# Editing a minibinder for 6-carboxy-5,6,7,8-tetrahydropterin synthase

The target is 6-carboxy-5,6,7,8-tetrahydropterin synthase from Planctomycetota.

Target sequence: MSQTRSFAVDVTKDHLVFSAAHFITIGDDLCERLHGHNWRVAARVEGDLDGNGFVFDFIALRDELQKWVDRLDHRMLLPTQHRQISVEPDEKEVHVRYRDRRWVFPLEECVLLPIEQTTAELLASWIADQLIETLETSPLTSLSVKVEENFGQWATCRVEF

Starting binder: GLEEKLLELAKRLAATSDIEERNAIKREFSKLMEENKSAPKVVEKILKEAREKGDVALGKAALTLAMTYYPSFEPESEEFEEFKKEFISQ

Predicted structure:
Amino acid sequence: MSQTRSFAVDVTKDHLVFSAAHFITIGDDLCERLHGHNWRVAARVEGDLDGNGFVFDFIALRDELQKWVDRLDHRMLLPTQHRQISVEPDEKEVHVRYRDRRWVFPLEECVLLPIEQTTAELLASWIADQLIETLETSPLTSLSVKVEENFGQWATCRVEF
Amino acid sequence: GLEEKLLELAKRLAATSDIEERNAIKREFSKLMEENKSAPKVVEKILKEAREKGDVALGKAALTLAMTYYPSFEPESEEFEEFKKEFISQ
């Protein structure tokens, strides 16, 4: 039997944390009360070694990841594609409705995310999409983003190339 | 083409108050923005034409779609702020 080898780089740092508020729905009938977490983010890339024996530039990965973490930090996260939650921005505010419940937030305090729900899984997926858009992903074979909502509870989105 | 598709989405958004339909339109818009690097410029063209025609309903709808695809726009740009003032505050 032959062996094959694969290589990966993981990036996690103490500063890859964002503090953000959200709420989600569970089933058709429950919408949580507004609350927040200190969300931790990590990324992993896999690929072949280059001529210097590296998979990928750690610093580029870390810095790009930090950019998106900073964009989410100290914000109300709102899902613009949810089936039951209405998210409607105006000039200065965002008006949010779920059935007979209503919230109004200052526009600059929100991040409007093109996702169906602000779960750790879908946040990981959205962050992965942003990284893919900006990093040179050749010759990578995969990219994973992990989001920790509560200590020890990570969700992962893995993208294969 | 792309302009016709984006314009159709804005018109559909302007015509409905149904939450599920509105959010489905936002999902379709997000896919077009992801798939087409020229899409942000086309959305800007639609906004400028809505301004010129005084079509507030279309302008509001197009701007709402743009705002829901955050990474594609410069939210603090002076021109974007003017569109918000013109279309959303009315």

All structures and effects on binding here are a prediction model's best guesses, not measurements.

## Helix 2 and its partner helices

What happens with N23Y in the binder's helix 2 and Y69K in helix 4? The pair is predicted to weaken binding greatly. At the start, N23 hydrogen-bonds to the backbone of target H82 and I85, while Y69 rests against target P114. The edited binder cannot be placed reliably. A bulky ring may not fit where a small amide meets backbone, but either edit could be responsible.

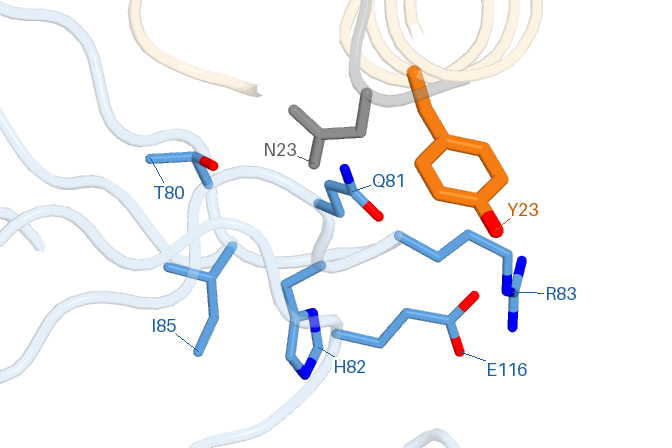
N23Y, with the old side chain gray, the new one orange, and target residues including H82 and I85 blue. Here and below, any dashes link polar atoms that lie close in one sampled model; the description keeps to bonds found in a majority of the models.

Does K26R, which keeps a positive charge on helix 2, make a difference? It is predicted to impair binding. K26 both hydrogen-bonds to the backbone of target V87 and forms a salt bridge with target E88. The arginine version has no dependable pose; perhaps its broad, flat tip cannot serve both partners as lysine's compact amine does.

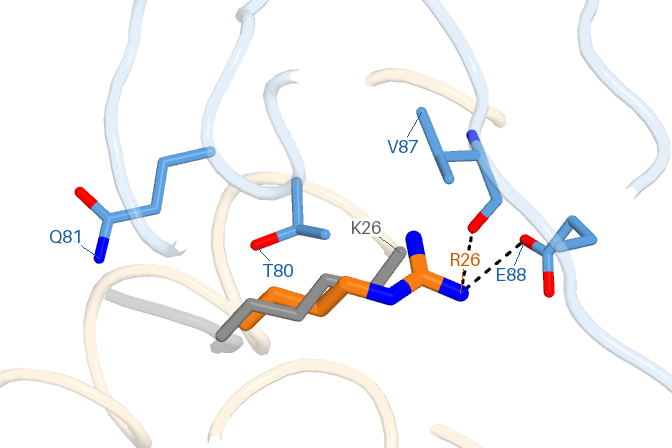
K26R beside target V87 and E88.

How about N23V together with K84R in helix 5? Predicted binding weakens, and the binder's placement is uncertain. Valine's side chain cannot make asparagine's hydrogen bonds, whereas K84 only grazes target L107. That makes binder position 23 the likelier cause, though it is not tested alone.

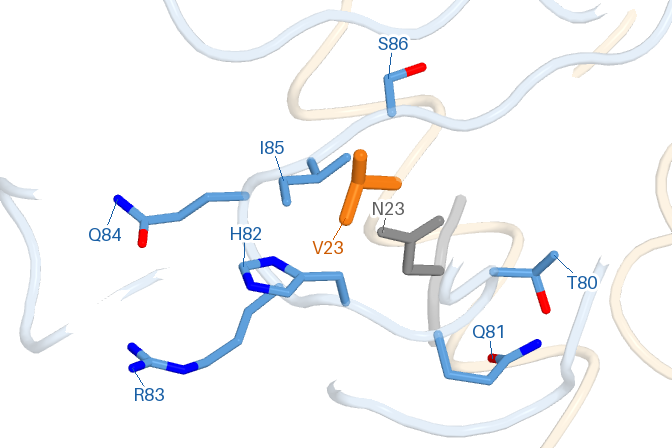
N23V near target H82, R83 and I85.

What do T68A in helix 4 and S89E in the binder's tail do? They leave predicted binding about the same. A68 still sits against target T80 and adds a hydrogen bond through its backbone, while E89 trades serine's contact with target E91 for target K92 and L107. Binder K60 also gains a salt bridge to target D90, and binder I88 a backbone hydrogen bond to target E91. The extra contacts bring no clear benefit.

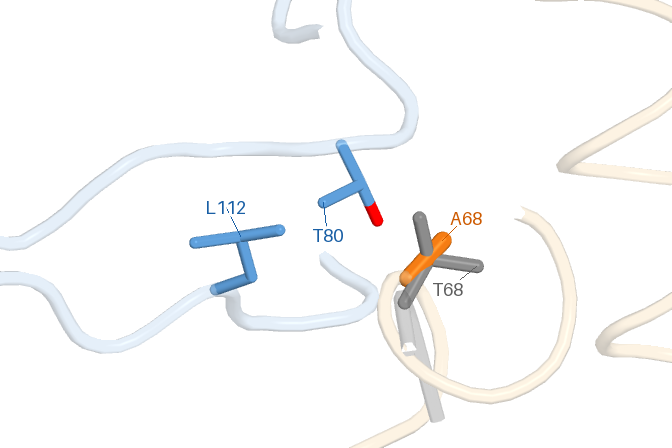
T68A with target T80 and L112.

Does R27K in helix 2 matter? Binding is predicted to hold steady. R27 lies against target Q81, and lysine instead forms a salt bridge with target E116, plausibly an even trade. The starting binder remains the working design.

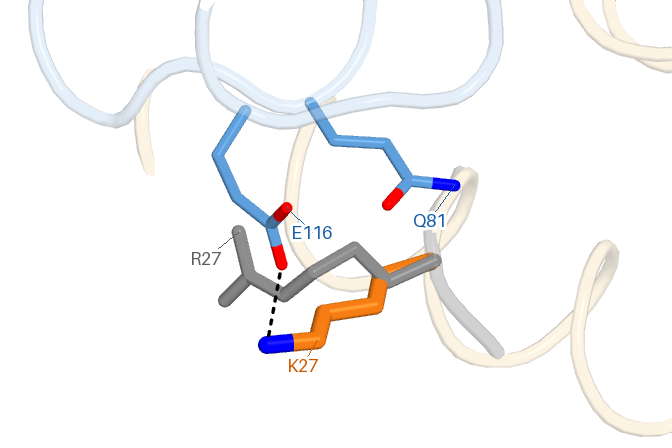
R27K with target Q81 and E116.

## Helix 5 and the target's D90–E91 loop

What if helix 5 carries I88L? This edit is predicted to strengthen binding greatly, and it enters the working design. Both side chains nestle against target D90 and E91, and over on helix 2, N23 gains a hydrogen bond to the backbone of target R83. Leucine branches farther from the backbone and generally suits helices better, so it may seat the binder more comfortably. The contacts alone do not explain so large an effect.

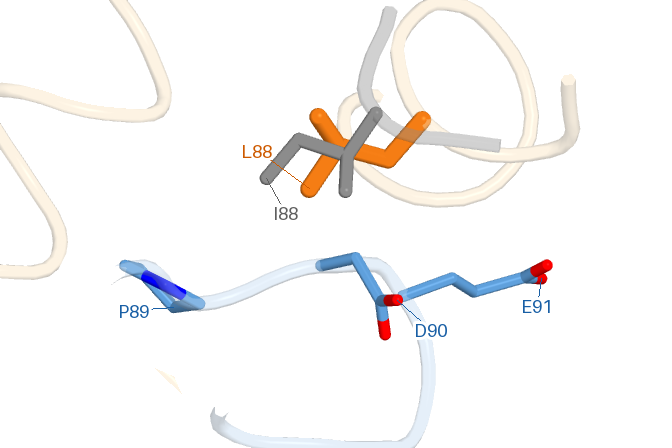
I88L beside target P89, D90 and E91.

How does K84Y, one helical turn away, fare? Predicted binding weakens sharply. K84 brushes target E91 and L107, but tyrosine finds no lasting partner, and binder N23 loses its bond to target R83. A flexible, positive side chain may be a better neighbor for this acidic loop.

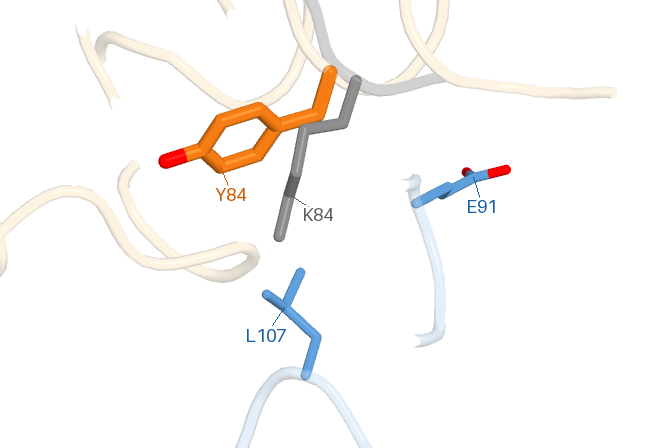
K84Y near target E91 and L107.

And K84Y combined with L88S? This design is also predicted to impair binding severely. Y84 now presses against target D90 and E91 and hydrogen-bonds to their backbone and that of target K92. The small S88 keeps only the contact with target E91. Binder N23 lets go of target R83, and binder Y70 of target V111 and W126, so the new local bonds come with losses across the interface.

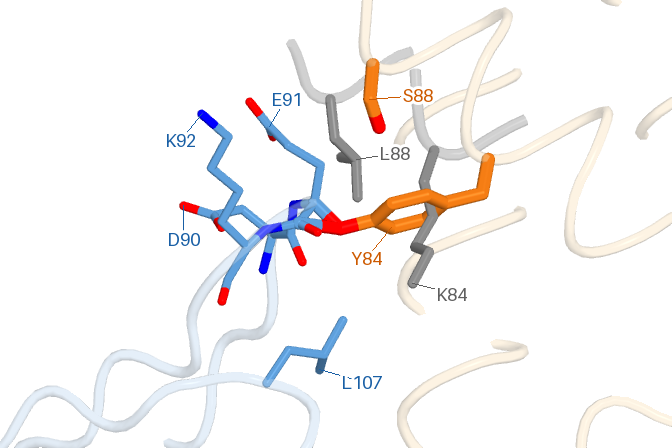
K84Y and L88S with target D90, E91, K92 and L107.

## The binder's loops and neighboring helices

What comes of Y69S in helix 4 plus S72P in the following loop? Predicted binding is essentially unchanged, so neither is kept. S69 retains little of tyrosine's contact with target P114. P72 skims target W68, R71 and Q130, where serine had no stable partner. Helix 2 gains contacts, including a salt bridge from R27 to target E116, but binder Y70 leaves target V111 and W126. Gains and losses may cancel.

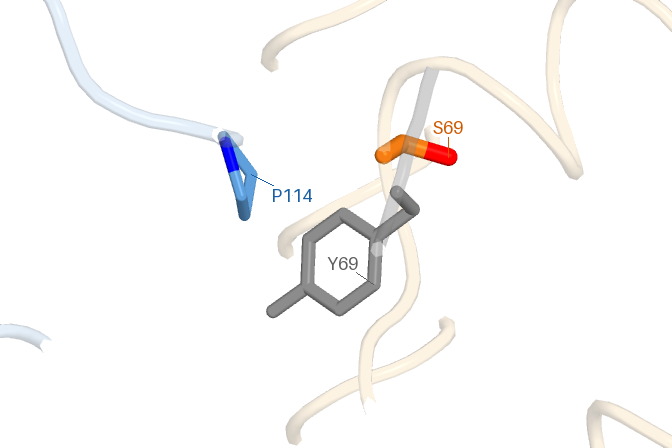
Y69S beside target P114.

Does K37N, in the loop after helix 2, change anything? It has no clear effect on predicted binding. Lysine only just reaches target E133 and asparagine holds no contact, which suggests a peripheral position.

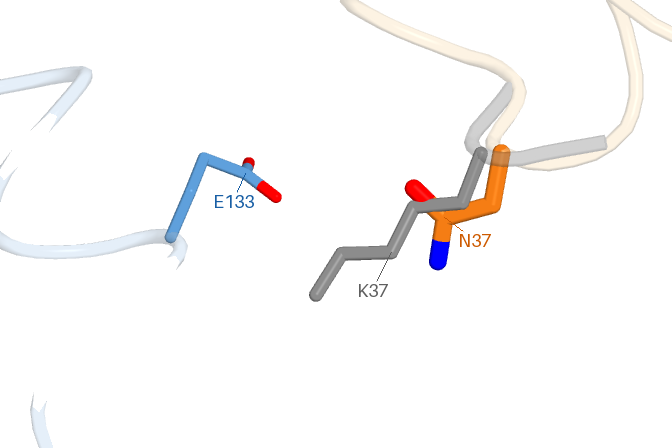
K37N near target E133.

What about K26L in helix 2 with K84G in helix 5? Binding is predicted to weaken drastically, and no trustworthy pose emerges. Leucine cannot reproduce lysine's polar bonds to target V87 and E88. Glycine removes the side chain near target E91 and may loosen its helix. Either edit, or both, could explain the loss.

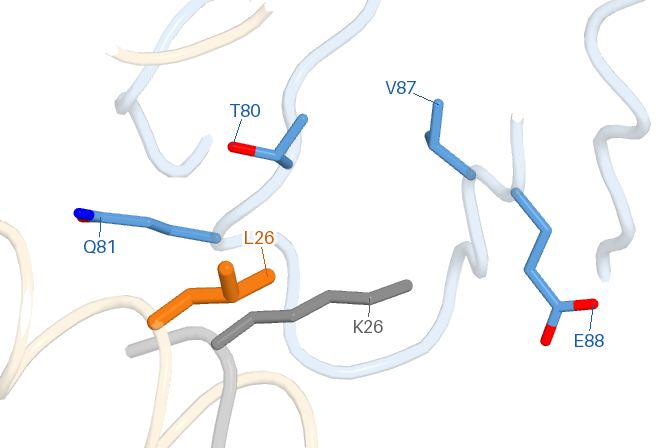
K26L with target V87 and E88.

What if Y69S is paired with S72F? The combination is predicted to improve binding, and both edits join the working design. S69 again makes only faint contact with target P114, but F72 settles against target W68, R71 and V111. Binder P71 picks up target V111 and P114 as binder Y70 gives up target V111 and W126. Only residue 72 differs from the proline design, which points to phenylalanine. Its ring probably covers a largely nonpolar patch that serine and proline cannot fill.

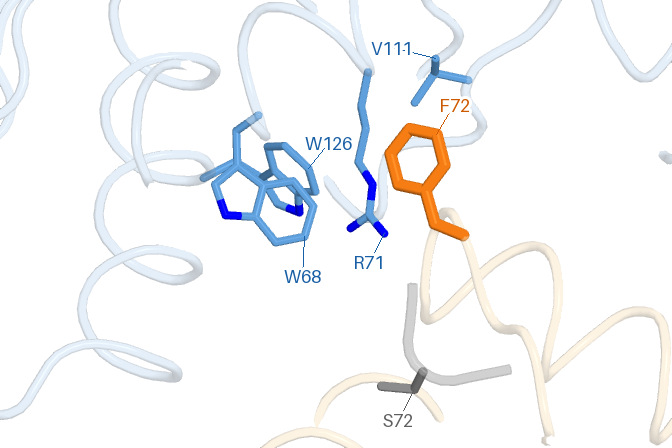
S72F with target W68, R71, V111 and W126, the old binder overlaid on the new pose.

How does helix 2 respond to R22H? The edit is predicted to weaken binding. R22 forms a salt bridge with target E88, which histidine hardly reaches. Being shorter and mostly uncharged, histidine is probably a poor partner for that carboxylate.

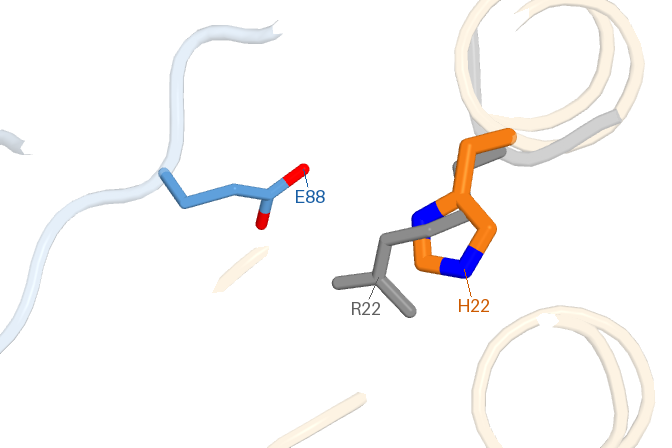
R22H beside target E88.

Does P40V in helix 3 have an effect? Predicted binding stays level, and the edit is left out. Neither residue makes lasting contact with the target. Binder E20 comes to rest against target R83, without evident benefit.

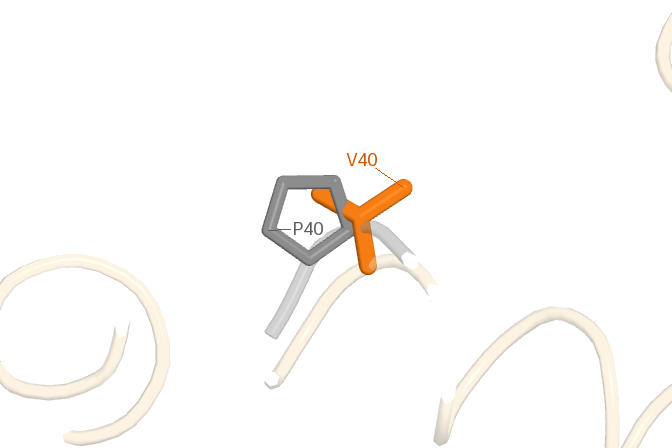
P40V, with no target residue close enough to draw.

What does P75D do in the loop before helix 5? It is predicted to strengthen binding and is carried forward. Proline has no regular partner, while aspartate forms a salt bridge with target R71, the arginine that binder F72 also touches. That charge pairing is the likely reason, although binder K84 also closes in on target E91 and binder P71 loses target V111.

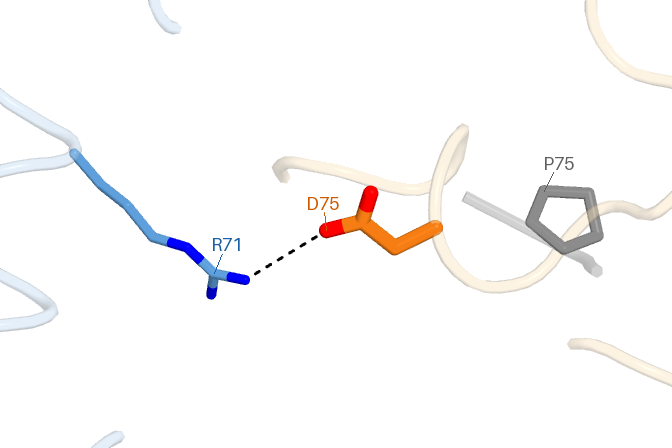
P75D with target R71, the old binder overlaid on the new pose.

What happens when I19V in helix 2 and S69A in helix 4 trim two side chains? The predicted binding is much the same, so the working design stands. V19 touches target Q84 and S86 as isoleucine does, and A69, like serine, merely grazes target P114. Binder E20 loses its salt bridge to target R83 at no apparent net cost.

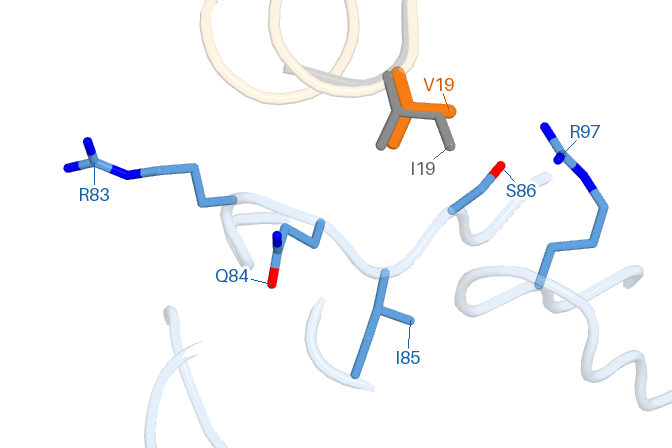
I19V near target R83, Q84 and S86.

## What the target wants

The best design carries Y69S, S72F, P75D and I88L, and is predicted to bind far more strongly than the start, with a confidently modelled interface.

Final binder: GLEEKLLELAKRLAATSDIEERNAIKREFSKLMEENKSAPKVVEKILKEAREKGDVALGKAALTLAMTSYPFFEDESEEFEEFKKEFLSQ

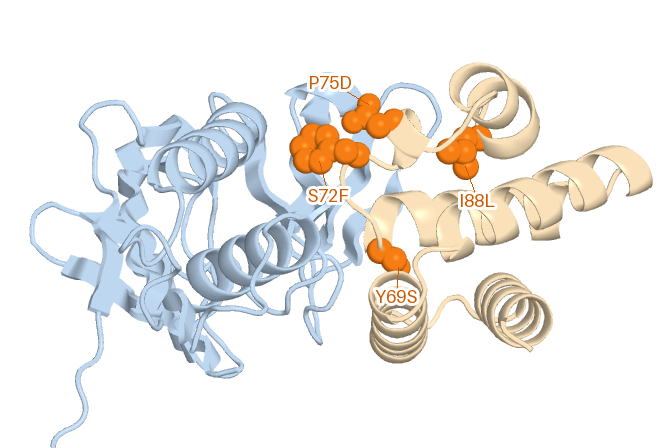
The final complex, with the target pale blue, the binder pale orange, and side chains that differ from the start as orange spheres.

On binder helix 2, the predictions favor precise polar contacts: asparagine at 23 for the backbone of target H82 and I85, lysine at 26 for target V87 and E88, and arginine at 22 for that same glutamate. On helix 4, T64, M67 and T68 surround target P89.

In the binder's next loop, they favor an aromatic ring at 72 against target W68, R71 and V111, and an acid at 75 to pair with target R71. On helix 5, they favor leucine at 88 and lysine at 84 beside the target's acidic loop.

Binder positions 19, 27, 37 and 40 appear tolerant of the edits tried. The predictions argue against tyrosine at binder position 84 and against replacing binder R22, K26 or probably N23. At K26, even keeping the charge is not enough.